# Fitting an antibody to the W38 face of LysW

How can one binding surface satisfy exposed hydrophobic side chains, the polar backbone running between them, and acidic groups at the rim? That was the chemical problem posed by this site on LysW, a bacterial lysine biosynthesis protein. The binder was an antibody Fv.

Target sequence: MFTTICPECHVQILIGSDPYIGQKVACPSCKIPLEIVWLFPLSLGYLEEDTLSSPSIIQVDEELHSLGS

Starting antibody: VH: EVQLVESGGGLVQPGGSLRLSCAASGFTFRRYFMNWVRQAPGKGLEWVSYIDQIGIDIYYADSVKGRFTISRDNAKNSLYLQMNSLRAEDTAVYYCARLDVRSGGIHPFDHWGQGTLVTVSS VL: DIQLTQSPSSLSASVGDRVTITCQASQDISTRLNWYQQKPGKAPKLLIYDASKLHTGVPSRFSGSGSGTDFTFTISSLQPEDIATYYCQQFDYSPPPTFGGGTKVEIK

Predicted structure:
Amino acid sequence: MFTTICPECHVQILIGSDPYIGQKVACPSCKIPLEIVWLFPLSLGYLEEDTLSSPSIIQVDEELHSLGS
Amino acid sequence: EVQLVESGGGLVQPGGSLRLSCAASGFTFRRYFMNWVRQAPGKGLEWVSYIDQIGIDIYYADSVKGRFTISRDNAKNSLYLQMNSLRAEDTAVYYCARLDVRSGGIHPFDHWGQGTLVTVSS
Amino acid sequence: DIQLTQSPSSLSASVGDRVTITCQASQDISTRLNWYQQKPGKAPKLLIYDASKLHTGVPSRFSGSGSGTDFTFTISSLQPEDIATYYCQQFDYSPPPTFGGGTKVEIK
Repeated sequence: MFTTICPECHVQILIGSDPYIGQKVACPSCKIPLEIVWLFPLSLGYLEEDTLSSPSIIQVDEELHSLGS
Repeated sequence: EVQLVESGGGLVQPGGSLRLSCAASGFTFRRYFMNWVRQAPGKGLEWVSYIDQIGIDIYYADSVKGRFTISRDNAKNSLYLQMNSLRAEDTAVYYCARLDVRSGGIHPFDHWGQGTLVTVSS
Repeated sequence: DIQLTQSPSSLSASVGDRVTITCQASQDISTRLNWYQQKPGKAPKLLIYDASKLHTGVPSRFSGSGSGTDFTFTISSLQPEDIATYYCQQFDYSPPPTFGGGTKVEIK
């Protein structure tokens, strides 16, 4: 059984016995969507891109130049 | 606009120490793996180290293990490389690079800083 | 560690030529190979990820293909601004990530 640490809230997450890169995992505590990015060691990445509070491709292109990605 | 700005490079004698910094802006720094990659003059790219989002998973190239220490301060959006026991072969431009670890298990270095030069010479 | 062997180490071509660079991995890495461009005096820039996907803002004359151990990077019509060194890089399921030795592209 493989386990790892949630990068957002730091609780332990149980992955199981057959992890694979790209496997989607939700933190059982904070519910943030994650995915497996490495196996050795078993590591998690954030599934969703860091975005602004009201993201839209059209709105981002037109209105939010100063906020970065 | 994602920005990464390295600093702290300079001339140092063999056996000396130097601390590099990388200031990050334009993204949520605490959510990304960060890396150091170096390039000796006239040579190719060599990965040096990475650190995960929270500083638990840390890896080093064999050539620097025991001498270099990567760290991060998420409150200051900063990445560091402490370099001890420097050798002439550590002479390189050192780049800070962000690892894109989002979807699909694909891990490119999608943003790089301009680099900072470290010269180790008598 | 996974070794990446790039060929050729350098090449010269005329504007408008098709340029092909190869990268061979020492083991099967599926499509987990990326390509970078580095112009003289500048930091590397991501061009291609996941063997064949264009990074945002990259001109369509750049392309990549391959899977397993054999990968190809192509510039369909070489432009003067494409003078650079190109690197392949793998980041499979475990560290360390590794780079190919680079291919220097010049205009003759």

All structures and binding changes here came from computational prediction, with nothing measured at the bench. Numbering is sequential along each chain rather than by an antibody scheme. Antibody residues are marked heavy-chain or light-chain, and unmarked residues belong to the target.

In the starting model, aromatic side chains from both antibody chains surrounded W38. CDR-H1 faced the acidic E8 and D50, CDR-H2 covered I5, P7 and H10, CDR-H3 ran beside E35 and V37, and CDR-L3 reached I21 and F40. This design served as the current lead at the outset, and each candidate was built on, and compared with, the lead of the moment.

## The edges of the site

The first candidate, heavy-chain R102→Y, was predicted to be neutral. The arginine had only grazed E35 and V37, whereas the tyrosine, in a shifted pose, lay against Y46, E48, E49 and D50. This broader contact brought no net gain, and the substitution was not kept.

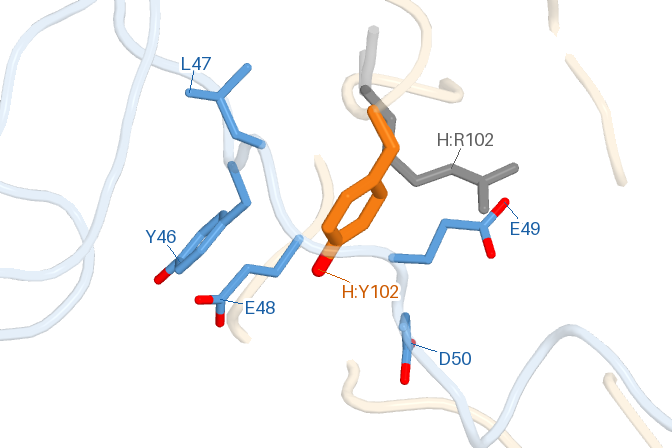
Heavy-chain R102→Y near target Y46 to D50, with the old binder laid onto the new pose; in the close-ups, old side chains are gray, new ones orange and target residues blue. Each close-up shows one of several predicted models, with close polar atoms joined by dashes; some don't hold up in repeat predictions, and the text doesn't count them.

Combining heavy-chain G26→I and G105→R with light-chain Y93→F also left the prediction about level. The isoleucine brushed L52 and S53, while the arginine gave up the glycine's faint touch on I21 and found no steady partner. As the pose moved, light-chain position 93 kept I21 but traded F40 for V37 and a backbone hydrogen bond to W38. None of the three was retained.

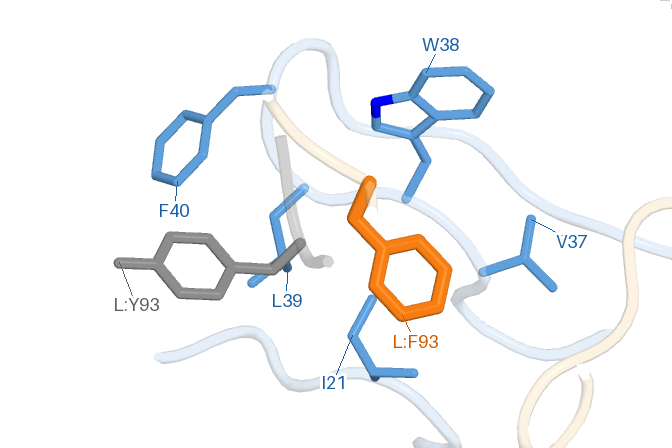
Light-chain Y93→F beside target I21 and V37 to F40.

Heavy-chain R31→K made no real difference to predicted binding. The arginine had formed a salt bridge with E8 and rested on Y46; the lysine, in an adjusted pose, kept only Y46. That particular bridge thus seemed dispensable, at least with a positive charge still present. The lead kept arginine.

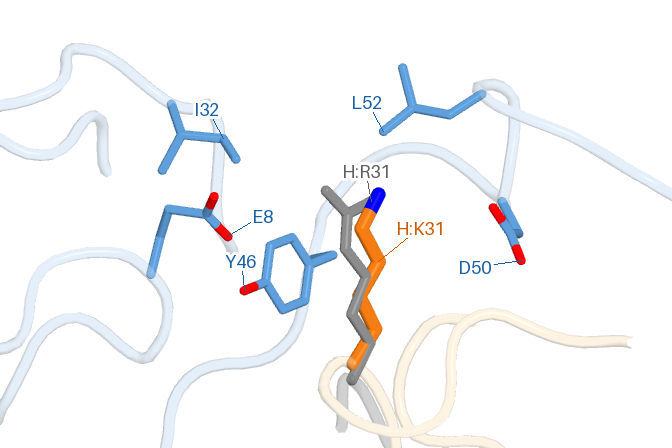
Heavy-chain R31→K with target E8, Y46 and D50.

## The light-chain loops

Light-chain Y93→N was predicted to be beneficial, and this candidate became the current lead. The tyrosine had leaned on I21 and F40. The asparagine still met I21, and its main chain now hydrogen-bonded to the backbone of L39 and F40. A smaller side chain plausibly let CDR-L3 settle against the target backbone.

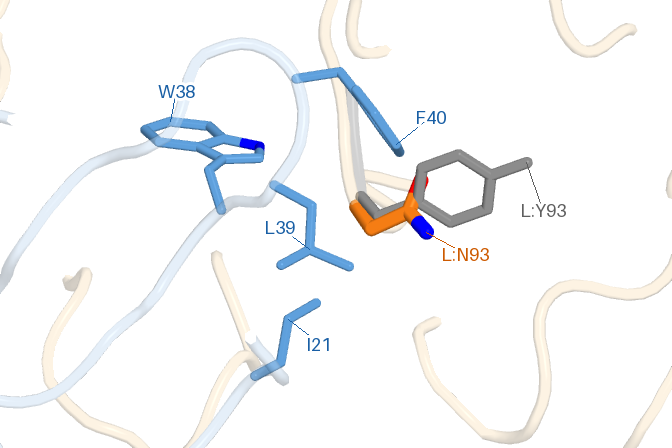
Light-chain Y93→N near target I21, L39 and F40, with the old binder laid onto the new pose.

With light-chain T56→S, the predicted effect was negligible. Neither residue at this CDR-L2 position held a steady target contact. Elsewhere, heavy-chain I56 came off I5 at no apparent cost. The lead was unchanged.

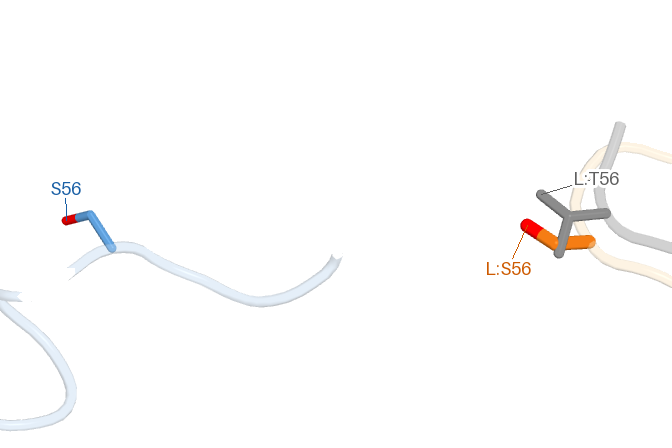
Light-chain T56→S with target S56.

Light-chain T56→I likewise came out even in the prediction and was set aside. Isoleucine found no steady partner either, although light-chain D92 picked up a backbone hydrogen bond to W38. Lying outside the interface, the position appeared indifferent to these changes in size and polarity.

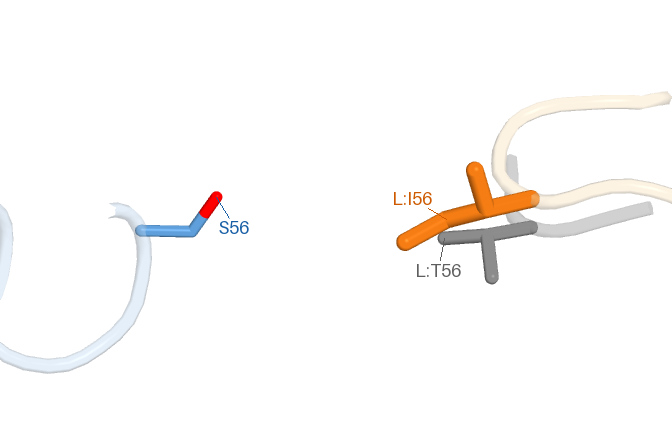
Light-chain T56→I with target S56.

Light-chain P95→S gave a poorer predicted binder and was dropped. The proline had lightly touched W38 and F40, and the serine grazed only W38. The pose also shifted, and light-chain F91 lost its packing against W38. Because proline restricts the backbone, its role may have been to hold CDR-L3 in shape for its neighbours.

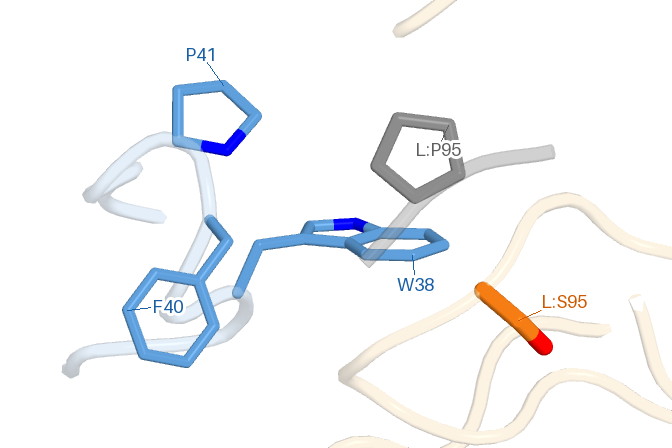
Light-chain P95→S beside target W38, F40 and P41.

## CDR-H1 and CDR-H2

Heavy-chain F27→K and R30→N, together with light-chain D92→L, were predicted to be strongly deleterious. In the lead, heavy-chain R30 had bridged to E8, heavy-chain F27 had skimmed D50 and L52, and light-chain D92 had brushed W38. The candidate could not be placed reliably on the target and was discarded. Losing the salt bridge may have contributed, but the three effects could not be separated.

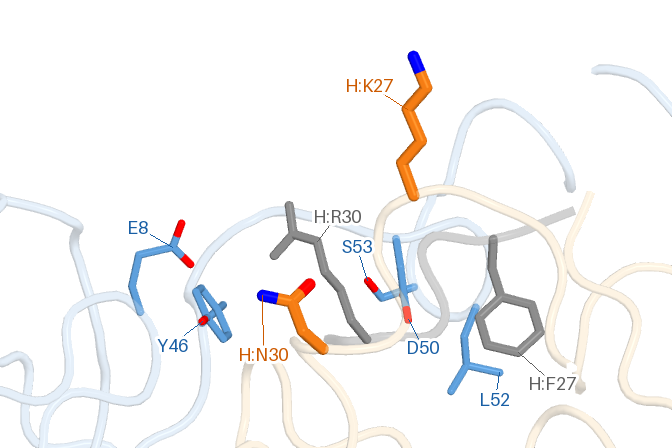
Heavy-chain R30→N and F27→K with target E8, Y46, D50, L52 and S53.

Heavy-chain R31→D fell far behind in the prediction and was rejected. The arginine had engaged E8 and Y46, but with aspartate no dependable binding geometry emerged. Since lysine had been tolerated without the salt bridge, charge repulsion was the likelier explanation: the substitution put a carboxylate in a region bordered by E8, E48, E49 and D50.

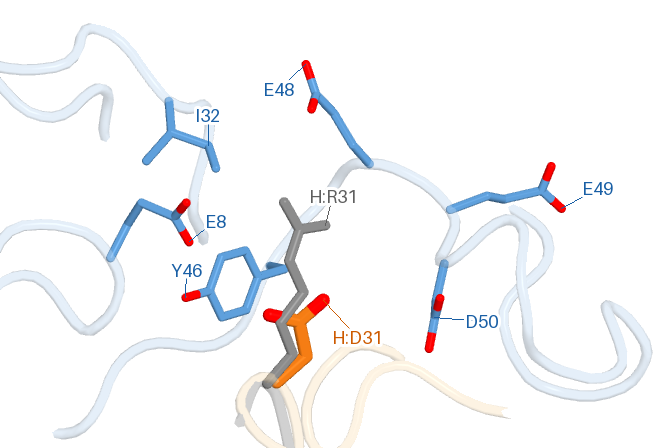
Heavy-chain R31→D near target E8, Y46 and E48 to D50, with the variant laid onto the earlier design's pose.

The predicted effect of heavy-chain I54→T was negative, so isoleucine stayed. It had nestled against I5, P7 and H10, whereas threonine only just reached P7 and H10. Nearby heavy-chain I56 also lost I5. Both residues are beta-branched, so the difference probably lay in threonine being too short and polar to cover this patch.

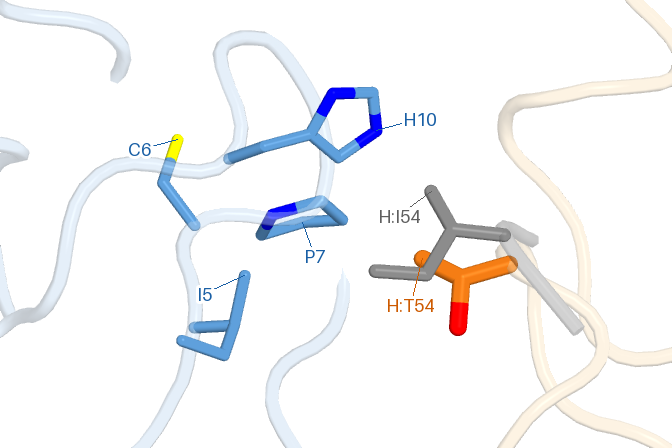
Heavy-chain I54→T against target I5, C6, P7 and H10.

## The stretch from E35 to F40

Heavy-chain S103→Y and G104→M, joined by light-chain N93→M, came out behind in the prediction. The tyrosine lost the serine's slight contact with E35. The heavy-chain methionine merely grazed I21 and E35, without the glycine's backbone hydrogen bond to E35. The light-chain methionine kept I21 but lost the main-chain bonding to L39 and F40. Bulk may have disrupted backbone contacts on both loops, though no single substitution could be blamed. All were abandoned.

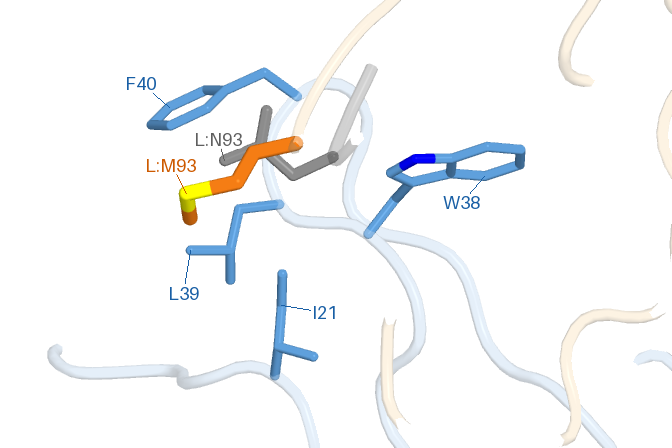
Light-chain N93→M beside target I21, W38, L39 and F40.

A candidate carrying heavy-chain R31→H and Y50→L with light-chain N93→D was a poorer predicted binder and was not pursued. In a shifted pose, the histidine kept Y46 but not the bridge to E8. The leucine sat against W38, where the tyrosine had only skirted W38 and P41. The aspartate preserved the main-chain bonding and packed against I21, L39 and F40. Contacts alone did not explain the decline; making the antibody more negative against an acidic target was one possible cause.

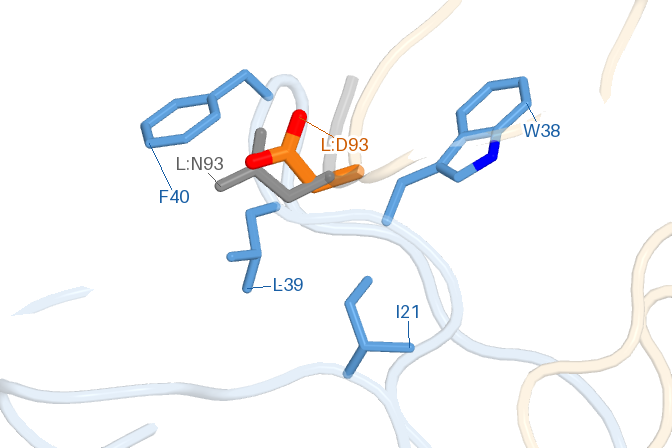
Light-chain N93→D beside target I21, W38, L39 and F40.

Heavy-chain S103→T was predicted to be neutral. The serine had been in marginal contact with E35, and the threonine made a backbone hydrogen bond to it, while light-chain N93 slipped off I21. The gain and loss may have cancelled, and serine remained.

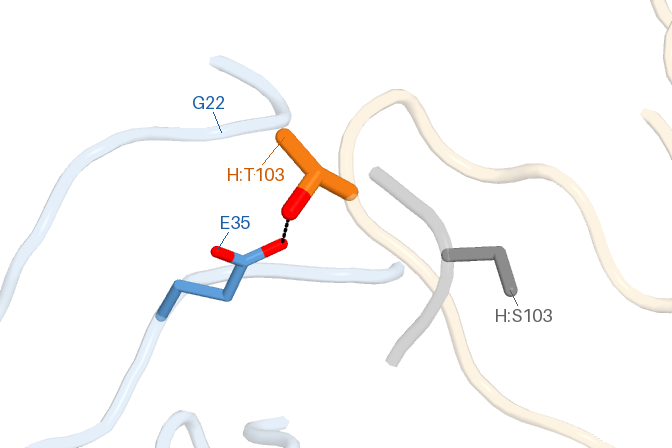
Heavy-chain S103→T near target G22 and E35, with the old binder laid onto the new pose.

## Around W38

Light-chain F91→I was predicted to be deleterious and was left out. Both side chains packed against W38, but with isoleucine the pose moved, heavy-chain I56 lost I5 and light-chain N93 lost I21. A flat aromatic ring may have seated the antibody beside the tryptophan better than a branched aliphatic group could.

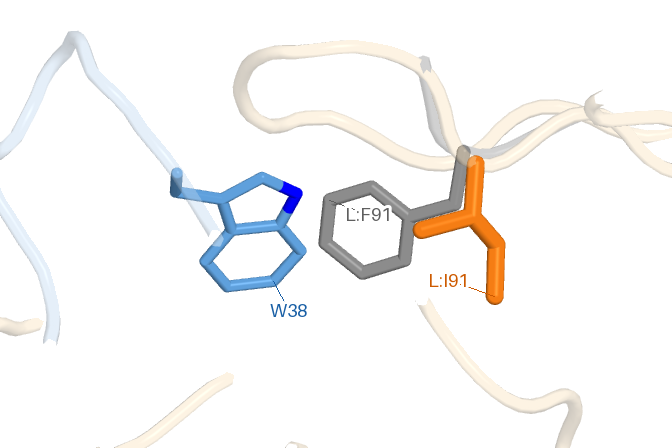
Light-chain F91→I against target W38, with the old binder laid onto the new pose.

Light-chain S94→G came out ahead in the prediction and joined light-chain N93 in the current lead. The serine had rested on F40, while the glycine scarcely met W38 and F40. The new interactions appeared elsewhere: heavy-chain Y50 hydrogen-bonded to W38, and light-chain N93 to the backbone of L39. Glycine's small size and backbone freedom probably helped the surrounding residues fit.

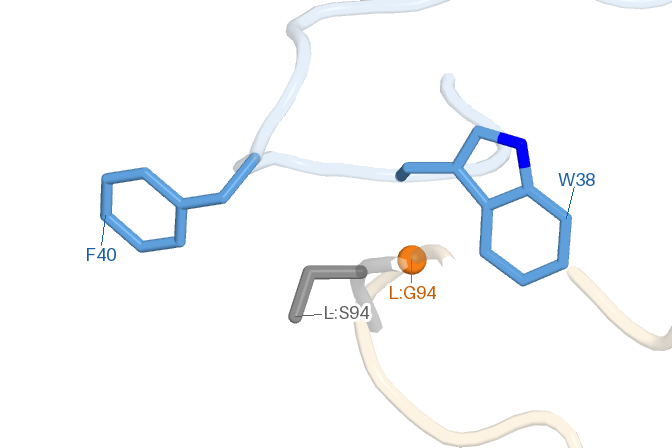
Light-chain S94→G beside target W38 and F40.

For light-chain R32→I, the predicted effect was negative. The arginine in CDR-L1 had lain against I21, but the isoleucine made no lasting target contact, and heavy-chain Y50 lost its hydrogen bond to W38. Hydrophobicity evidently could not replace arginine's reach, and perhaps its charge, so arginine was retained.

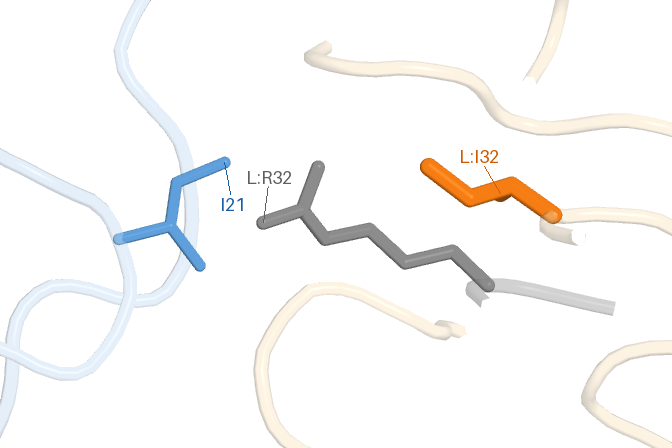
Light-chain R32→I with target I21.

Heavy-chain F27→H, F33→G and D57→V together made a much poorer predicted binder, which was discarded. In the lead, heavy-chain F33 had covered V37, W38 and S43, heavy-chain D57 had met P41, and heavy-chain F27 had lightly touched D50, L52 and S53. The candidate's placement was too uncertain to read new contacts. Removing the central ring at heavy-chain position 33 was a plausible cause, but it was never tested alone.

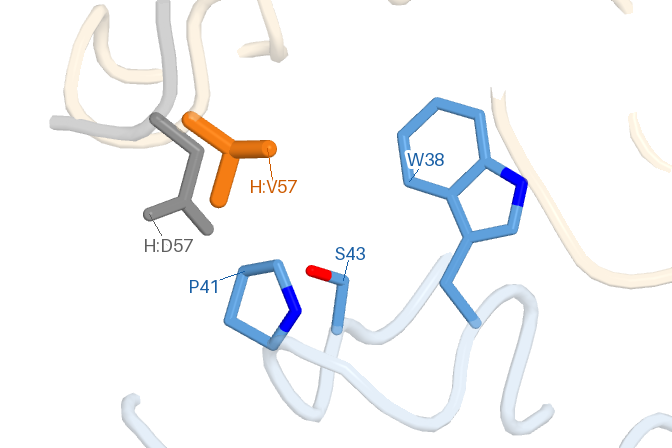
Heavy-chain D57→V with target W38, P41 and S43.

Heavy-chain H107→L with light-chain K53→R and F91→Y was predicted to be beneficial, and all three entered the current lead. The leucine kept the histidine's packing on V37 and W38 but gave up its hydrogen bond to the V37 backbone, which light-chain R32 now bonded to instead. Light-chain position 91 exchanged packing on W38 for a backbone hydrogen bond to it, and light-chain P95 closed against W38. Light-chain position 53 had no steady contact either way.

Meanwhile, heavy-chain F33 left S43, and the hydrogen bonds from heavy-chain Y50 to W38 and light-chain N93 to L39 disappeared. The rearrangement around V37 and W38 probably underlay the gain, but no individual substitution could claim it.

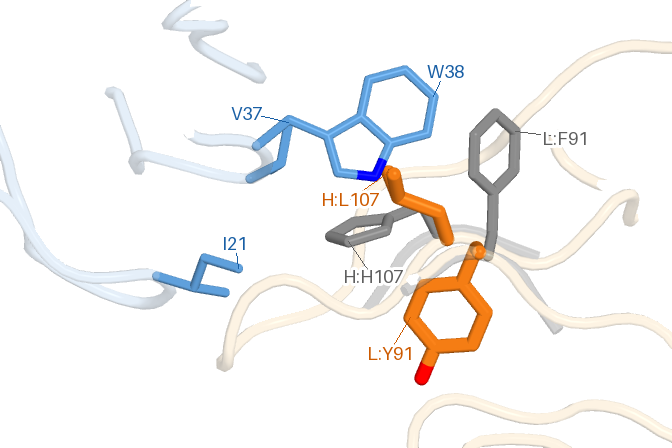
Heavy-chain H107→L and light-chain F91→Y around target I21, V37 and W38.

## What this target wants from a binder

That candidate was the best overall, carrying heavy-chain H107→L and light-chain K53→R, F91→Y, Y93→N and S94→G. It had a confidently modelled interface and was a far better predicted binder than the starting antibody.

Final antibody: VH: EVQLVESGGGLVQPGGSLRLSCAASGFTFRRYFMNWVRQAPGKGLEWVSYIDQIGIDIYYADSVKGRFTISRDNAKNSLYLQMNSLRAEDTAVYYCARLDVRSGGILPFDHWGQGTLVTVSS VL: DIQLTQSPSSLSASVGDRVTITCQASQDISTRLNWYQQKPGKAPKLLIYDASRLHTGVPSRFSGSGSGTDFTFTISSLQPEDIATYYCQQYDNGPPPTFGGGTKVEIK

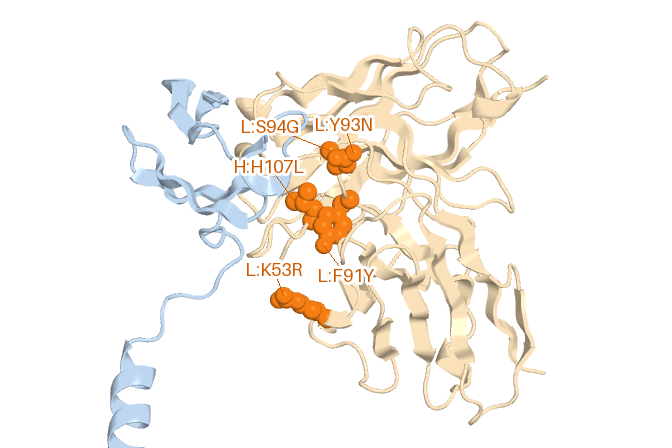
The final complex, with the target pale blue, the binder pale orange and side chains that differ from the start as orange spheres.

The predictions favored a hydrophobic enclosure for V37 and W38, supplied by heavy-chain F33, Y50, V101 and L107 and light-chain P95, with an aromatic residue at light-chain position 91. They also favored partners for nearby polar groups: the long light-chain R32 reached both I21 and the V37 backbone, and the main chain of heavy-chain G104 and G105 bonded to E35. Compact asparagine and glycine suited light-chain positions 93 and 94, possibly through loop shape, since neither remained a prominent contact.

At the edges, the preferred design covered I5, P7 and H10 with hydrophobic heavy-chain I54, bonded to D50 through heavy-chain T28, and faced E8 with positively charged heavy-chain R30 and R31. The predictions argued against an acid at heavy-chain position 31, a shorter polar residue at heavy-chain position 54, isoleucine at light-chain position 32 or 91, and serine in place of light-chain P95.